# Side-chain requirements of a nanobody against Haloferax glutaredoxin

The target was glutaredoxin from Haloferax: MADEQPAITLYRLQACPFCERVVRTLDEQGLAYQSRFVEPMHSDRNVVKRVSGKRSVPAIVDDNTGVTMSESANIVDYLEHTYGEGA

The starting nanobody, numbered sequentially along its chain, was: QVQLVESGGGLVQPGGSLRLSCAASGFTSFILYMGWYRQAPGKQRELVARFWFGYGTDYADSVKGRFTISGDNAKNTVYLQMNSLKPEDTAVYYCNAEEYTEHYDEPGPEYWGQGTQVTVSS

Predicted complex (target, then binder):
């Protein structure tokens, strides 16, 4: 059976402006994604560390492309170049 | 530059109340949490309460039900309402905060206030 989960996963903190920037870009581009909220304590962010190599957020995993990356500016640039209008 | 300014400490009788405030200034990025630790003479500093902006709160077991932390994001300020105070609550209370950074795989910088004395004595 095909997995109904979106291909893009965003690891994020609530109320984090860096993460919200990525969310706005995903929404503007009409991309389906799922959010994984990390633990607020840095030392407890073990899943995102395992996935991305860092405990920092935002981080995305894009199963469409095989890309994993961190830092909001990098992620926004990636999404715009990969999925943006006029591509 | 980064400053945490505490206020509201003082002398109070057992069963009384105090309200501490901590205002943050000079931060250039997202404040992940603000909160209070306390240190009594001869004891190690211990967490009292922590307000995670956008998440929730943590309390030490010894203050749960008596103390309430709240925050005002617009003012980068947290308040600690301390009710039903006991002599055991006597300590210097330090405001602390962590600034968030997305750039490194490390916790962001932590900052501490100068401390405010709370004395609970009959």
């Amino acid at each position: 059976m095909a997995d109904e989960q979106p291909a893009i996963t965003l690891y994020r903190l609530q109320a984090c402006p860096f993460c919200e920037r990525v969310v706005r870009t995903l929404d503007e581009q009409g991309l389906a994604y799922q959010s994984r909220f990390v633990e607020p304590m840095h030392s407890d962010r073990n899943v995102v560390k395992r996935v991305s190599g860092k405990r920092s957020v935002p981080a995305i995993v894009d199963d469409n492309t095989g890309v994993t990356m961190s830092e909001s500016a990098n992620i926004v640039d990636y999404l715009e170049h990969t999925y943006g209008e006029g591509a | 530059q980064v400053q945490l300014v505490e206020s509201g400490g003082g002398l109070v009788q057992p069963g009384g109340s105090l309200r501490l405030s901590c205002a943050a200034s000079g931060f250039t990025s997202f404040i992940l949490y603000m909160g209070w630790y306390r240190q009594a003479p001869g004891k190690q500093r211990e967490l009292v309460a922590r307000f995670w902006f956008g998440y929730g709160t943590d309390y030490a077991d010894s203050v749960k039900g008596r103390f309430t932390i709240s925050g005002d994001n617009a003012k980068n300020t947290v308040y600690l309402q301390m009710n039903s105070l006991k002599p055991e609550d006597t300590a210097v209370y330090y405001c602390n905060a962590e600034e968030y950074t997305e750039h490194y795989d490390e916790p962001g910088p932590e900052y501490w206030g100068q401390g405010t004395q709370v004395t609970v004595s009959s």

All structures and binding effects described here were predicted by computation, and none was measured.

## CDR1 and CDR3 around the target's Cys16

The first variant carried F30V in CDR1, where phenylalanine lay against the target's Ala15, Cys16 and Pro17. In the predictions, the substitution appeared to compromise binding relative to the starting design, the initial reference. No reliable complex emerged; valine was perhaps too short to cover this patch.

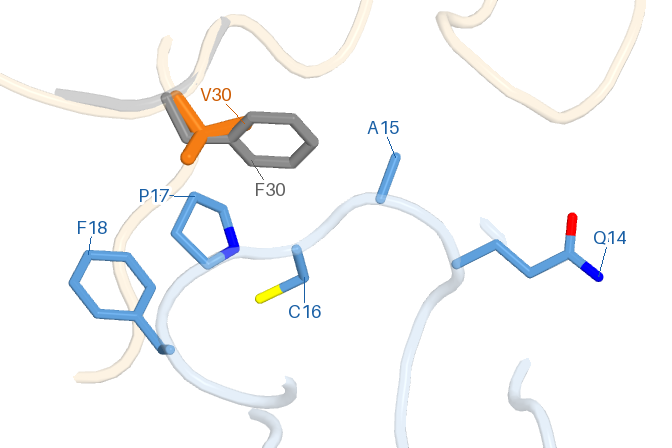
F30V beside target residues Gln14 to Phe18, with the old side chain gray, the new one orange and the target blue. Only one of the repeated predictions is pictured each time, with dashes for its possible hydrogen bonds; the text follows the consensus of the predictions, so the two can differ.

The next variant combined L32W and Y100G. Leu32 grazed the target's Leu13, Pro40 and Arg45, while Tyr100 of CDR3 contacted its Leu13, Cys16 and Phe18 and hydrogen-bonded to its Val57 backbone. Once both substitutions were made, the modelled interaction was severely undermined. The binder could not be placed confidently, and either ring loss or crowding could have been responsible.

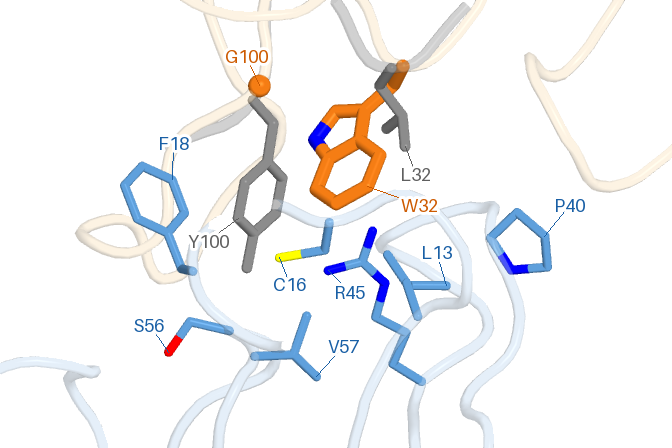
Y100G and L32W with target Leu13, Cys16, Phe18, Pro40 and Arg45.

Y100R replaced the same tyrosine, alongside E106I at a glutamate that skimmed the target's His42. The pair was predicted to be highly detrimental to binding. The pose was again uncertain. A charge among nonpolar residues was a plausible cause, though not an isolated one.

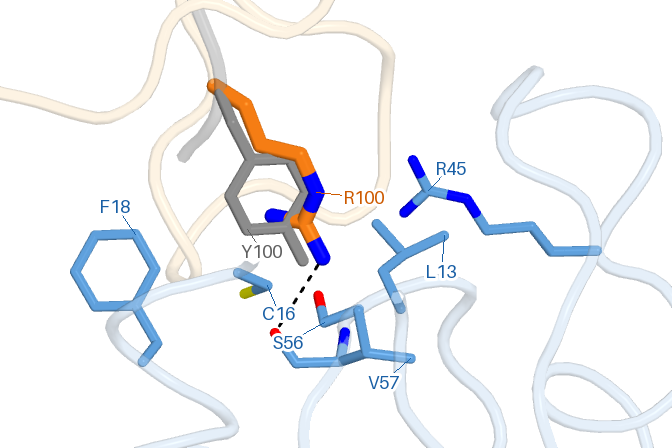
Y100R with target Leu13, Cys16, Phe18 and Val57.

F30L revisited the ring covering the target's Ala15 to Pro17. Computed binding appeared to suffer. Leucine reached only Cys16, and the binder's Tyr55 lost two contacts, although its Tyr100 gained packing on the target's Val57. Hydrophobicity without a broad ring seemed insufficient.

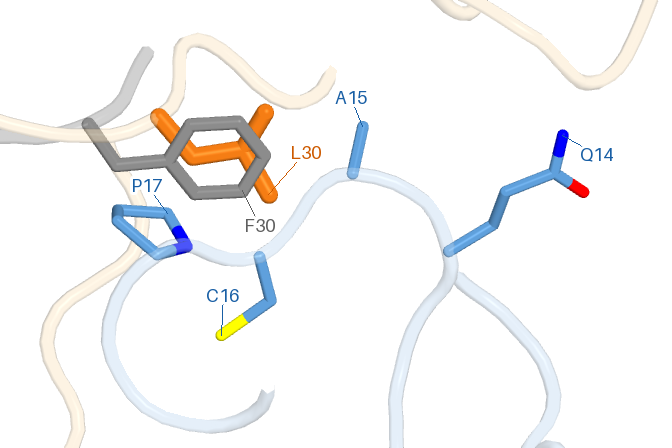
F30L with target Gln14, Ala15, Cys16 and Pro17.

Y100F removed the hydroxyl of the tyrosine bonded to the target's Val57 backbone. With this change, the predicted interaction was strengthened, and the variant became the reference. Phenylalanine kept the earlier packing and extended it to Val57, while the binder's Glu106 backbone gained a hydrogen bond to the target's His42. The site apparently favored nonpolar contact over the hydroxyl's bond.

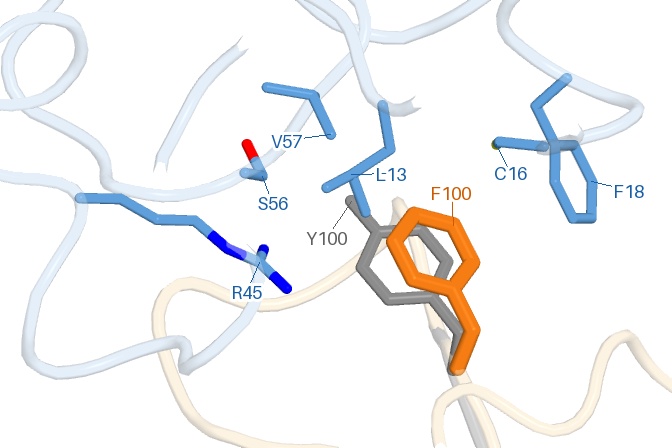
Y100F with target Leu13, Cys16, Phe18 and Val57.

## The Pro40–Met41 surface and the Cys16 region

L32D, at the lightly engaged leucine, accompanied W52Y in CDR2, where tryptophan rested on the target's Pro40 and Met41. The combination was likely, by prediction, to be very harmful to binding. Yet Asp32 formed a salt bridge with the target's Arg45, Tyr52 kept both contacts, and the binder's Tyr33 and Arg50 reached Met41. These contacts did not explain the loss; stripping water from the aspartate may have been costly.

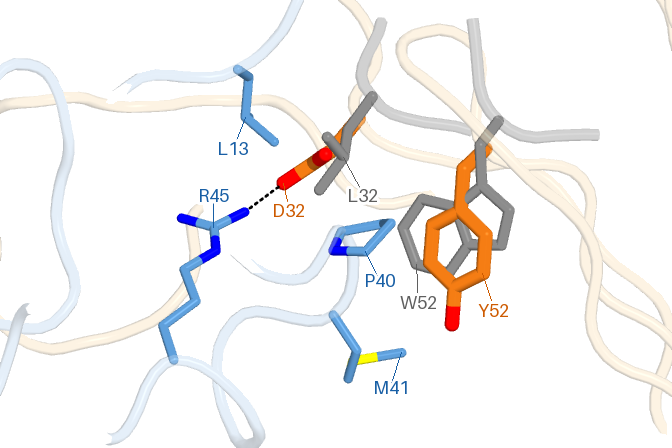
W52Y and L32D with target Leu13, Pro40, Met41 and Arg45.

F30Y and F100Y added hydroxyls to the two rings flanking the target's Cys16. In the model, they appeared to weaken binding. Tyr30 kept its packing and bonded to the target's Gln14 backbone, while Tyr100 again traded Val57 packing for a hydrogen bond. Reversing Y100F might alone have accounted for the decline.

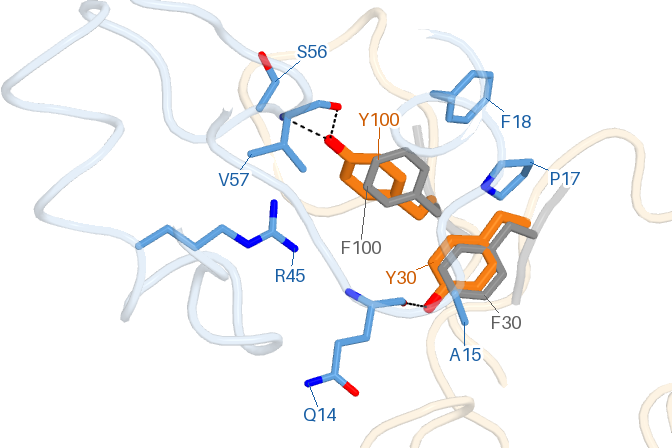
F100Y and F30Y with target Gln14, Ala15, Pro17, Phe18 and Val57.

F30Y was then paired with P107N, which replaced a CDR3 proline lying against the target's His42. Once both were made, the predicted interaction was greatly undermined. No dependable pose was found. Losing proline may have loosened the loop, but its effect was not separated.

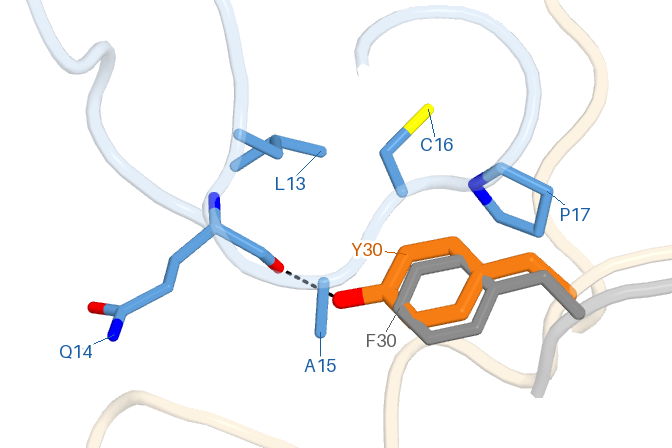
F30Y with target Leu13 to Pro17.

F30W enlarged the ring over the target's Ala15 to Pro17, while W52Y reduced the one over its Pro40 and Met41. The pair was predicted to benefit binding, and both entered the reference. Trp30 additionally reached the target's Leu13, and Tyr52 kept its contacts. The binder's Tyr33 and Arg50 again met Met41, and its Asp105 bonded to His42. Wider nonpolar coverage probably helped, although neither substitution could be credited alone.

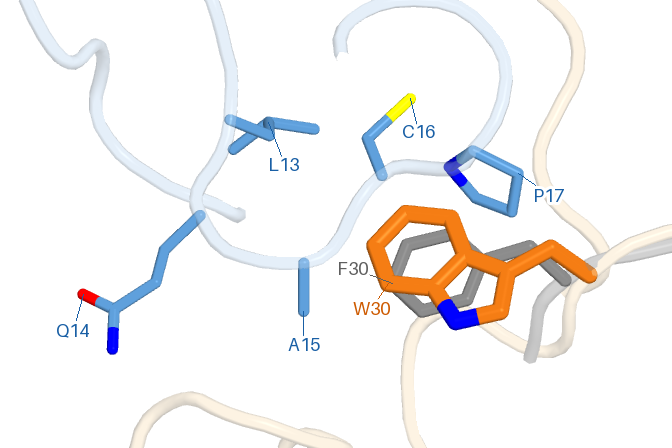
F30W with target Leu13 to Pro17.

F100G and Y104G removed two CDR3 rings, the first nestled among the target's Leu13, Cys16, Phe18 and Val57, the second on a residue whose backbone bonded to its Ser56. Predicted binding appeared badly compromised. Gly104 retained that bond, but Gly100 made no stable contact, suggesting that the vacated nonpolar site mattered.

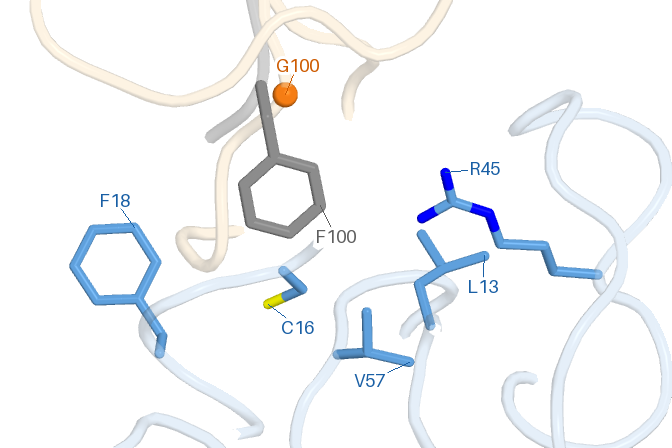
F100G with target Leu13, Cys16, Phe18 and Val57.

L32E was combined with Y52L, altering the leucine near the target's Arg45 and the ring on its Pro40 and Met41. With both in place, the modelled interaction was much weaker. Glu32 formed a salt bridge with Arg45, but Leu52 held only Pro40, and the binder's Tyr33 also left Met41. The ion pair apparently did not offset the lost packing.

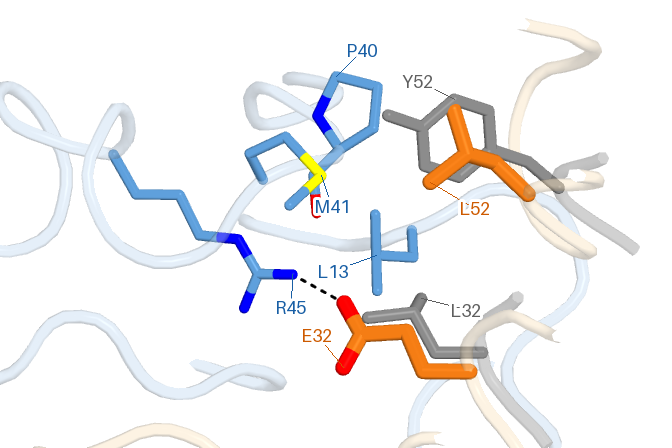
L32E and Y52L with target Leu13, Pro40, Met41 and Arg45.

## CDR2 and the polar contacts of CDR3

G54S added a side chain where CDR2 brushed the target's Gln14 and Ala15. It was predicted to be beneficial and was carried into the reference. Serine settled against the target's Leu13, and the backbone bond to its Ser56 shifted from the binder's Tyr104 to Asp105. A small side chain may have filled a gap.

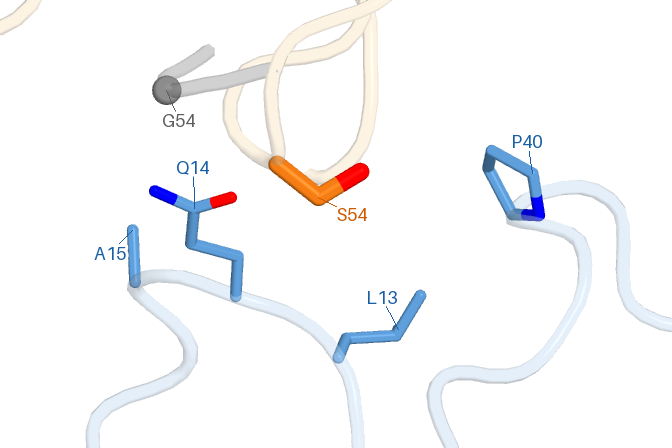
G54S with target Leu13, Gln14, Ala15 and Pro40.

E102V replaced a glutamate that touched the target's Phe18, Glu71 and Ser72 and hydrogen-bonded to both the side chain and backbone of Ser72. The calculation pointed to sharply compromised binding. Valine kept only Phe18, and the binder's His103 lost its hold on Glu71. The hydrogen bonds seemed to outweigh any repulsion between the two glutamates.

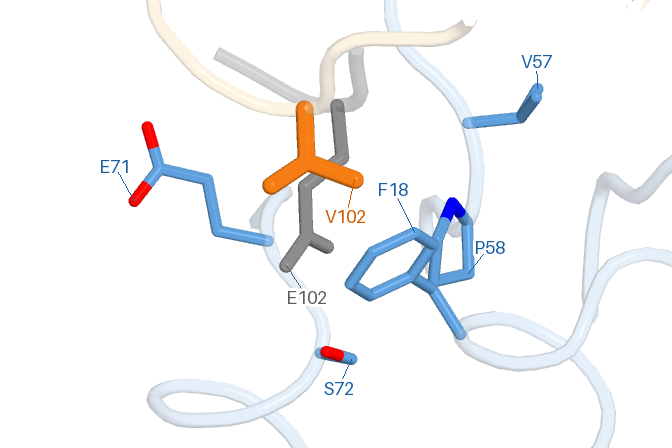
E102V with target Phe18, Glu71 and Ser72.

Y52V shortened the residue spanning the target's Pro40 and Met41. Once it was made, the computed interaction was markedly undermined. Valine touched only Pro40, which the binder's Leu32 no longer contacted. As with leucine, the reach of a ring appeared to be missing.

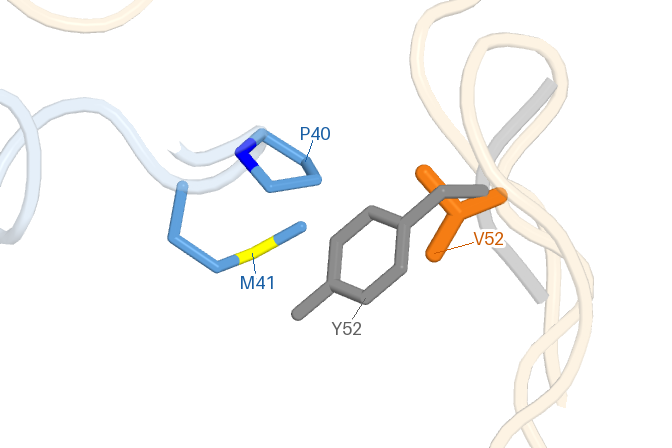
Y52V with target Pro40 and Met41.

D105R reversed the charge of an aspartate that lay against the target's Lys54 and hydrogen-bonded to its His42, Arg55 and Ser56. It was likely detrimental to modelled binding. Arginine merely grazed His42, and the binder's Glu106 lost its bond there. A long cation probably suited this basic surface poorly.

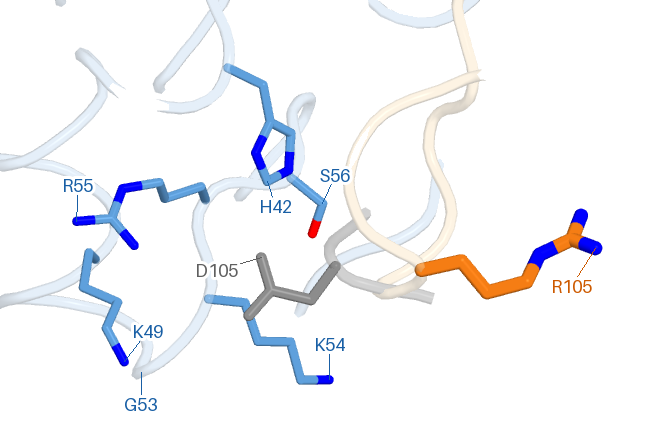
D105R with target His42, Lys49, Lys54, Arg55 and Ser56.

S54Y enlarged the serine lying against the target's Leu13. In the predictions, it appeared to damage binding severely. Tyrosine contacted the target's Ala15 instead, suggesting that the ring could not fit where serine had sat.

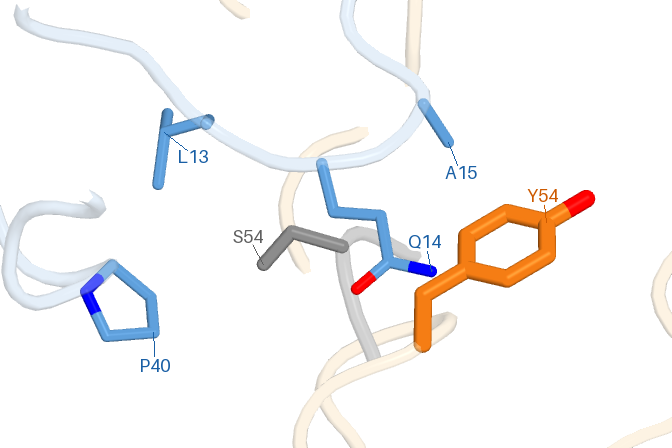
S54Y with target Leu13, Gln14, Ala15 and Pro40.

Y55W and H103N altered a tyrosine resting on the target's Gln14 and a histidine hydrogen-bonded to its Glu71. After both substitutions, the predicted interaction was weakened. Trp55 retained the Gln14 contact, whereas Asn103 scarcely reached Glu71. That lost bond was a plausible but unisolated cause.

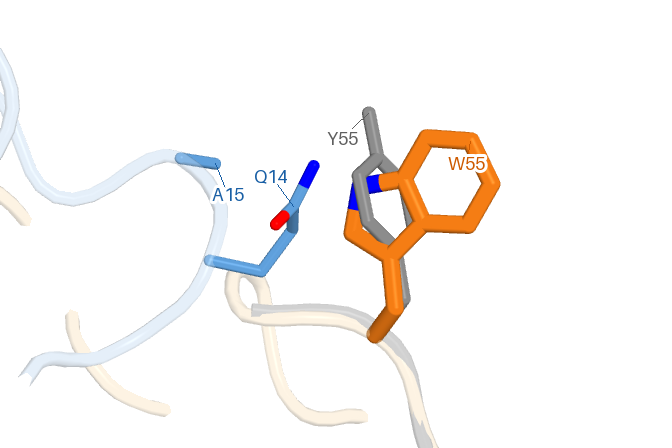
Y55W with target Gln14 and Ala15.

## The aromatic contacts at Phe18 and Met41

F100K introduced a charge in place of the ring among the target's Leu13, Cys16, Phe18 and Val57. It was predicted to be highly detrimental to binding. No credible pose remained, consistent with the cost of burying a cation among nonpolar side chains.

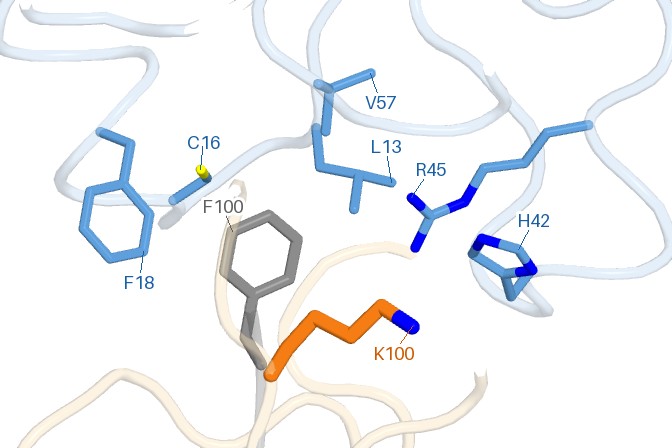
F100K with target Leu13, Cys16, Phe18 and Val57.

Y52R replaced the ring on the target's Pro40 and Met41. Computed binding appeared gravely compromised. Arginine found no lasting contact, and the binder's Arg50 and Ser54 lost their packing, although its Tyr55 gained contacts. Length evidently could not substitute for an aromatic face.

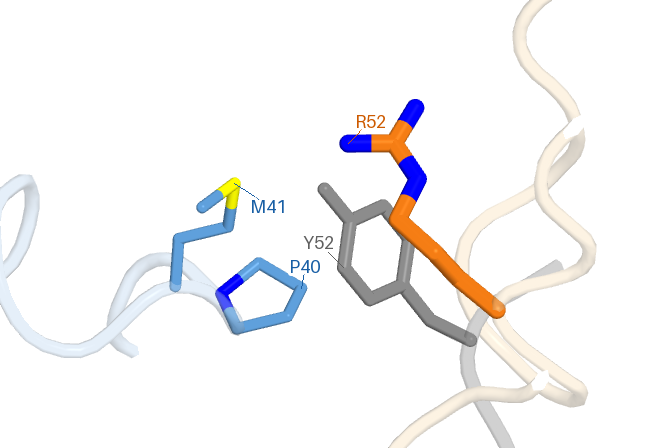
Y52R with target Pro40 and Met41.

## What the target favors

The best design carried F30W, W52Y, G54S and Y100F. It was predicted to bind far better than the starting nanobody, through a confidently modelled interface.

Its sequence was: QVQLVESGGGLVQPGGSLRLSCAASGFTSWILYMGWYRQAPGKQRELVARFYFSYGTDYADSVKGRFTISGDNAKNTVYLQMNSLKPEDTAVYYCNAEEFTEHYDEPGPEYWGQGTQVTVSS

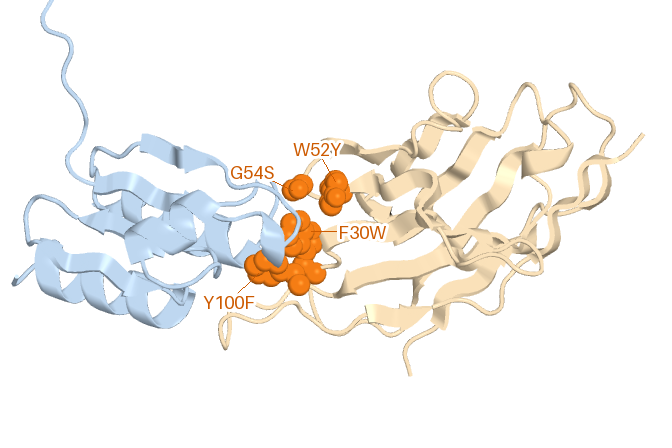
The final complex, with the target pale blue, the binder pale orange and side chains differing from the start as orange spheres.

The predictions favored three aromatic anchors on the binder: phenylalanine at 100 against the target's Leu13, Cys16, Phe18 and Val57; a broad ring at 30 over its Ala15 to Pro17; and a ring at 52 spanning its Pro40 and Met41. Tryptophan at 30 and tyrosine at 52 succeeded as a pair. Binder position 54 favored a small serine. The polar contacts were best served by the binder's Glu102 at the target's Ser72 and Asp105 at its His42 and Lys54 to Ser56, with less direct support for retaining Leu32, His103 and Pro107.

The predictions argued against smaller aliphatic residues at binder positions 30 and 52, positive charge at 52, 100 or 105, bulk at 54 and loss of hydrogen bonding at 102. Acids at 32, tested only in combinations, accompanied large predicted losses despite forming salt bridges with the target's Arg45.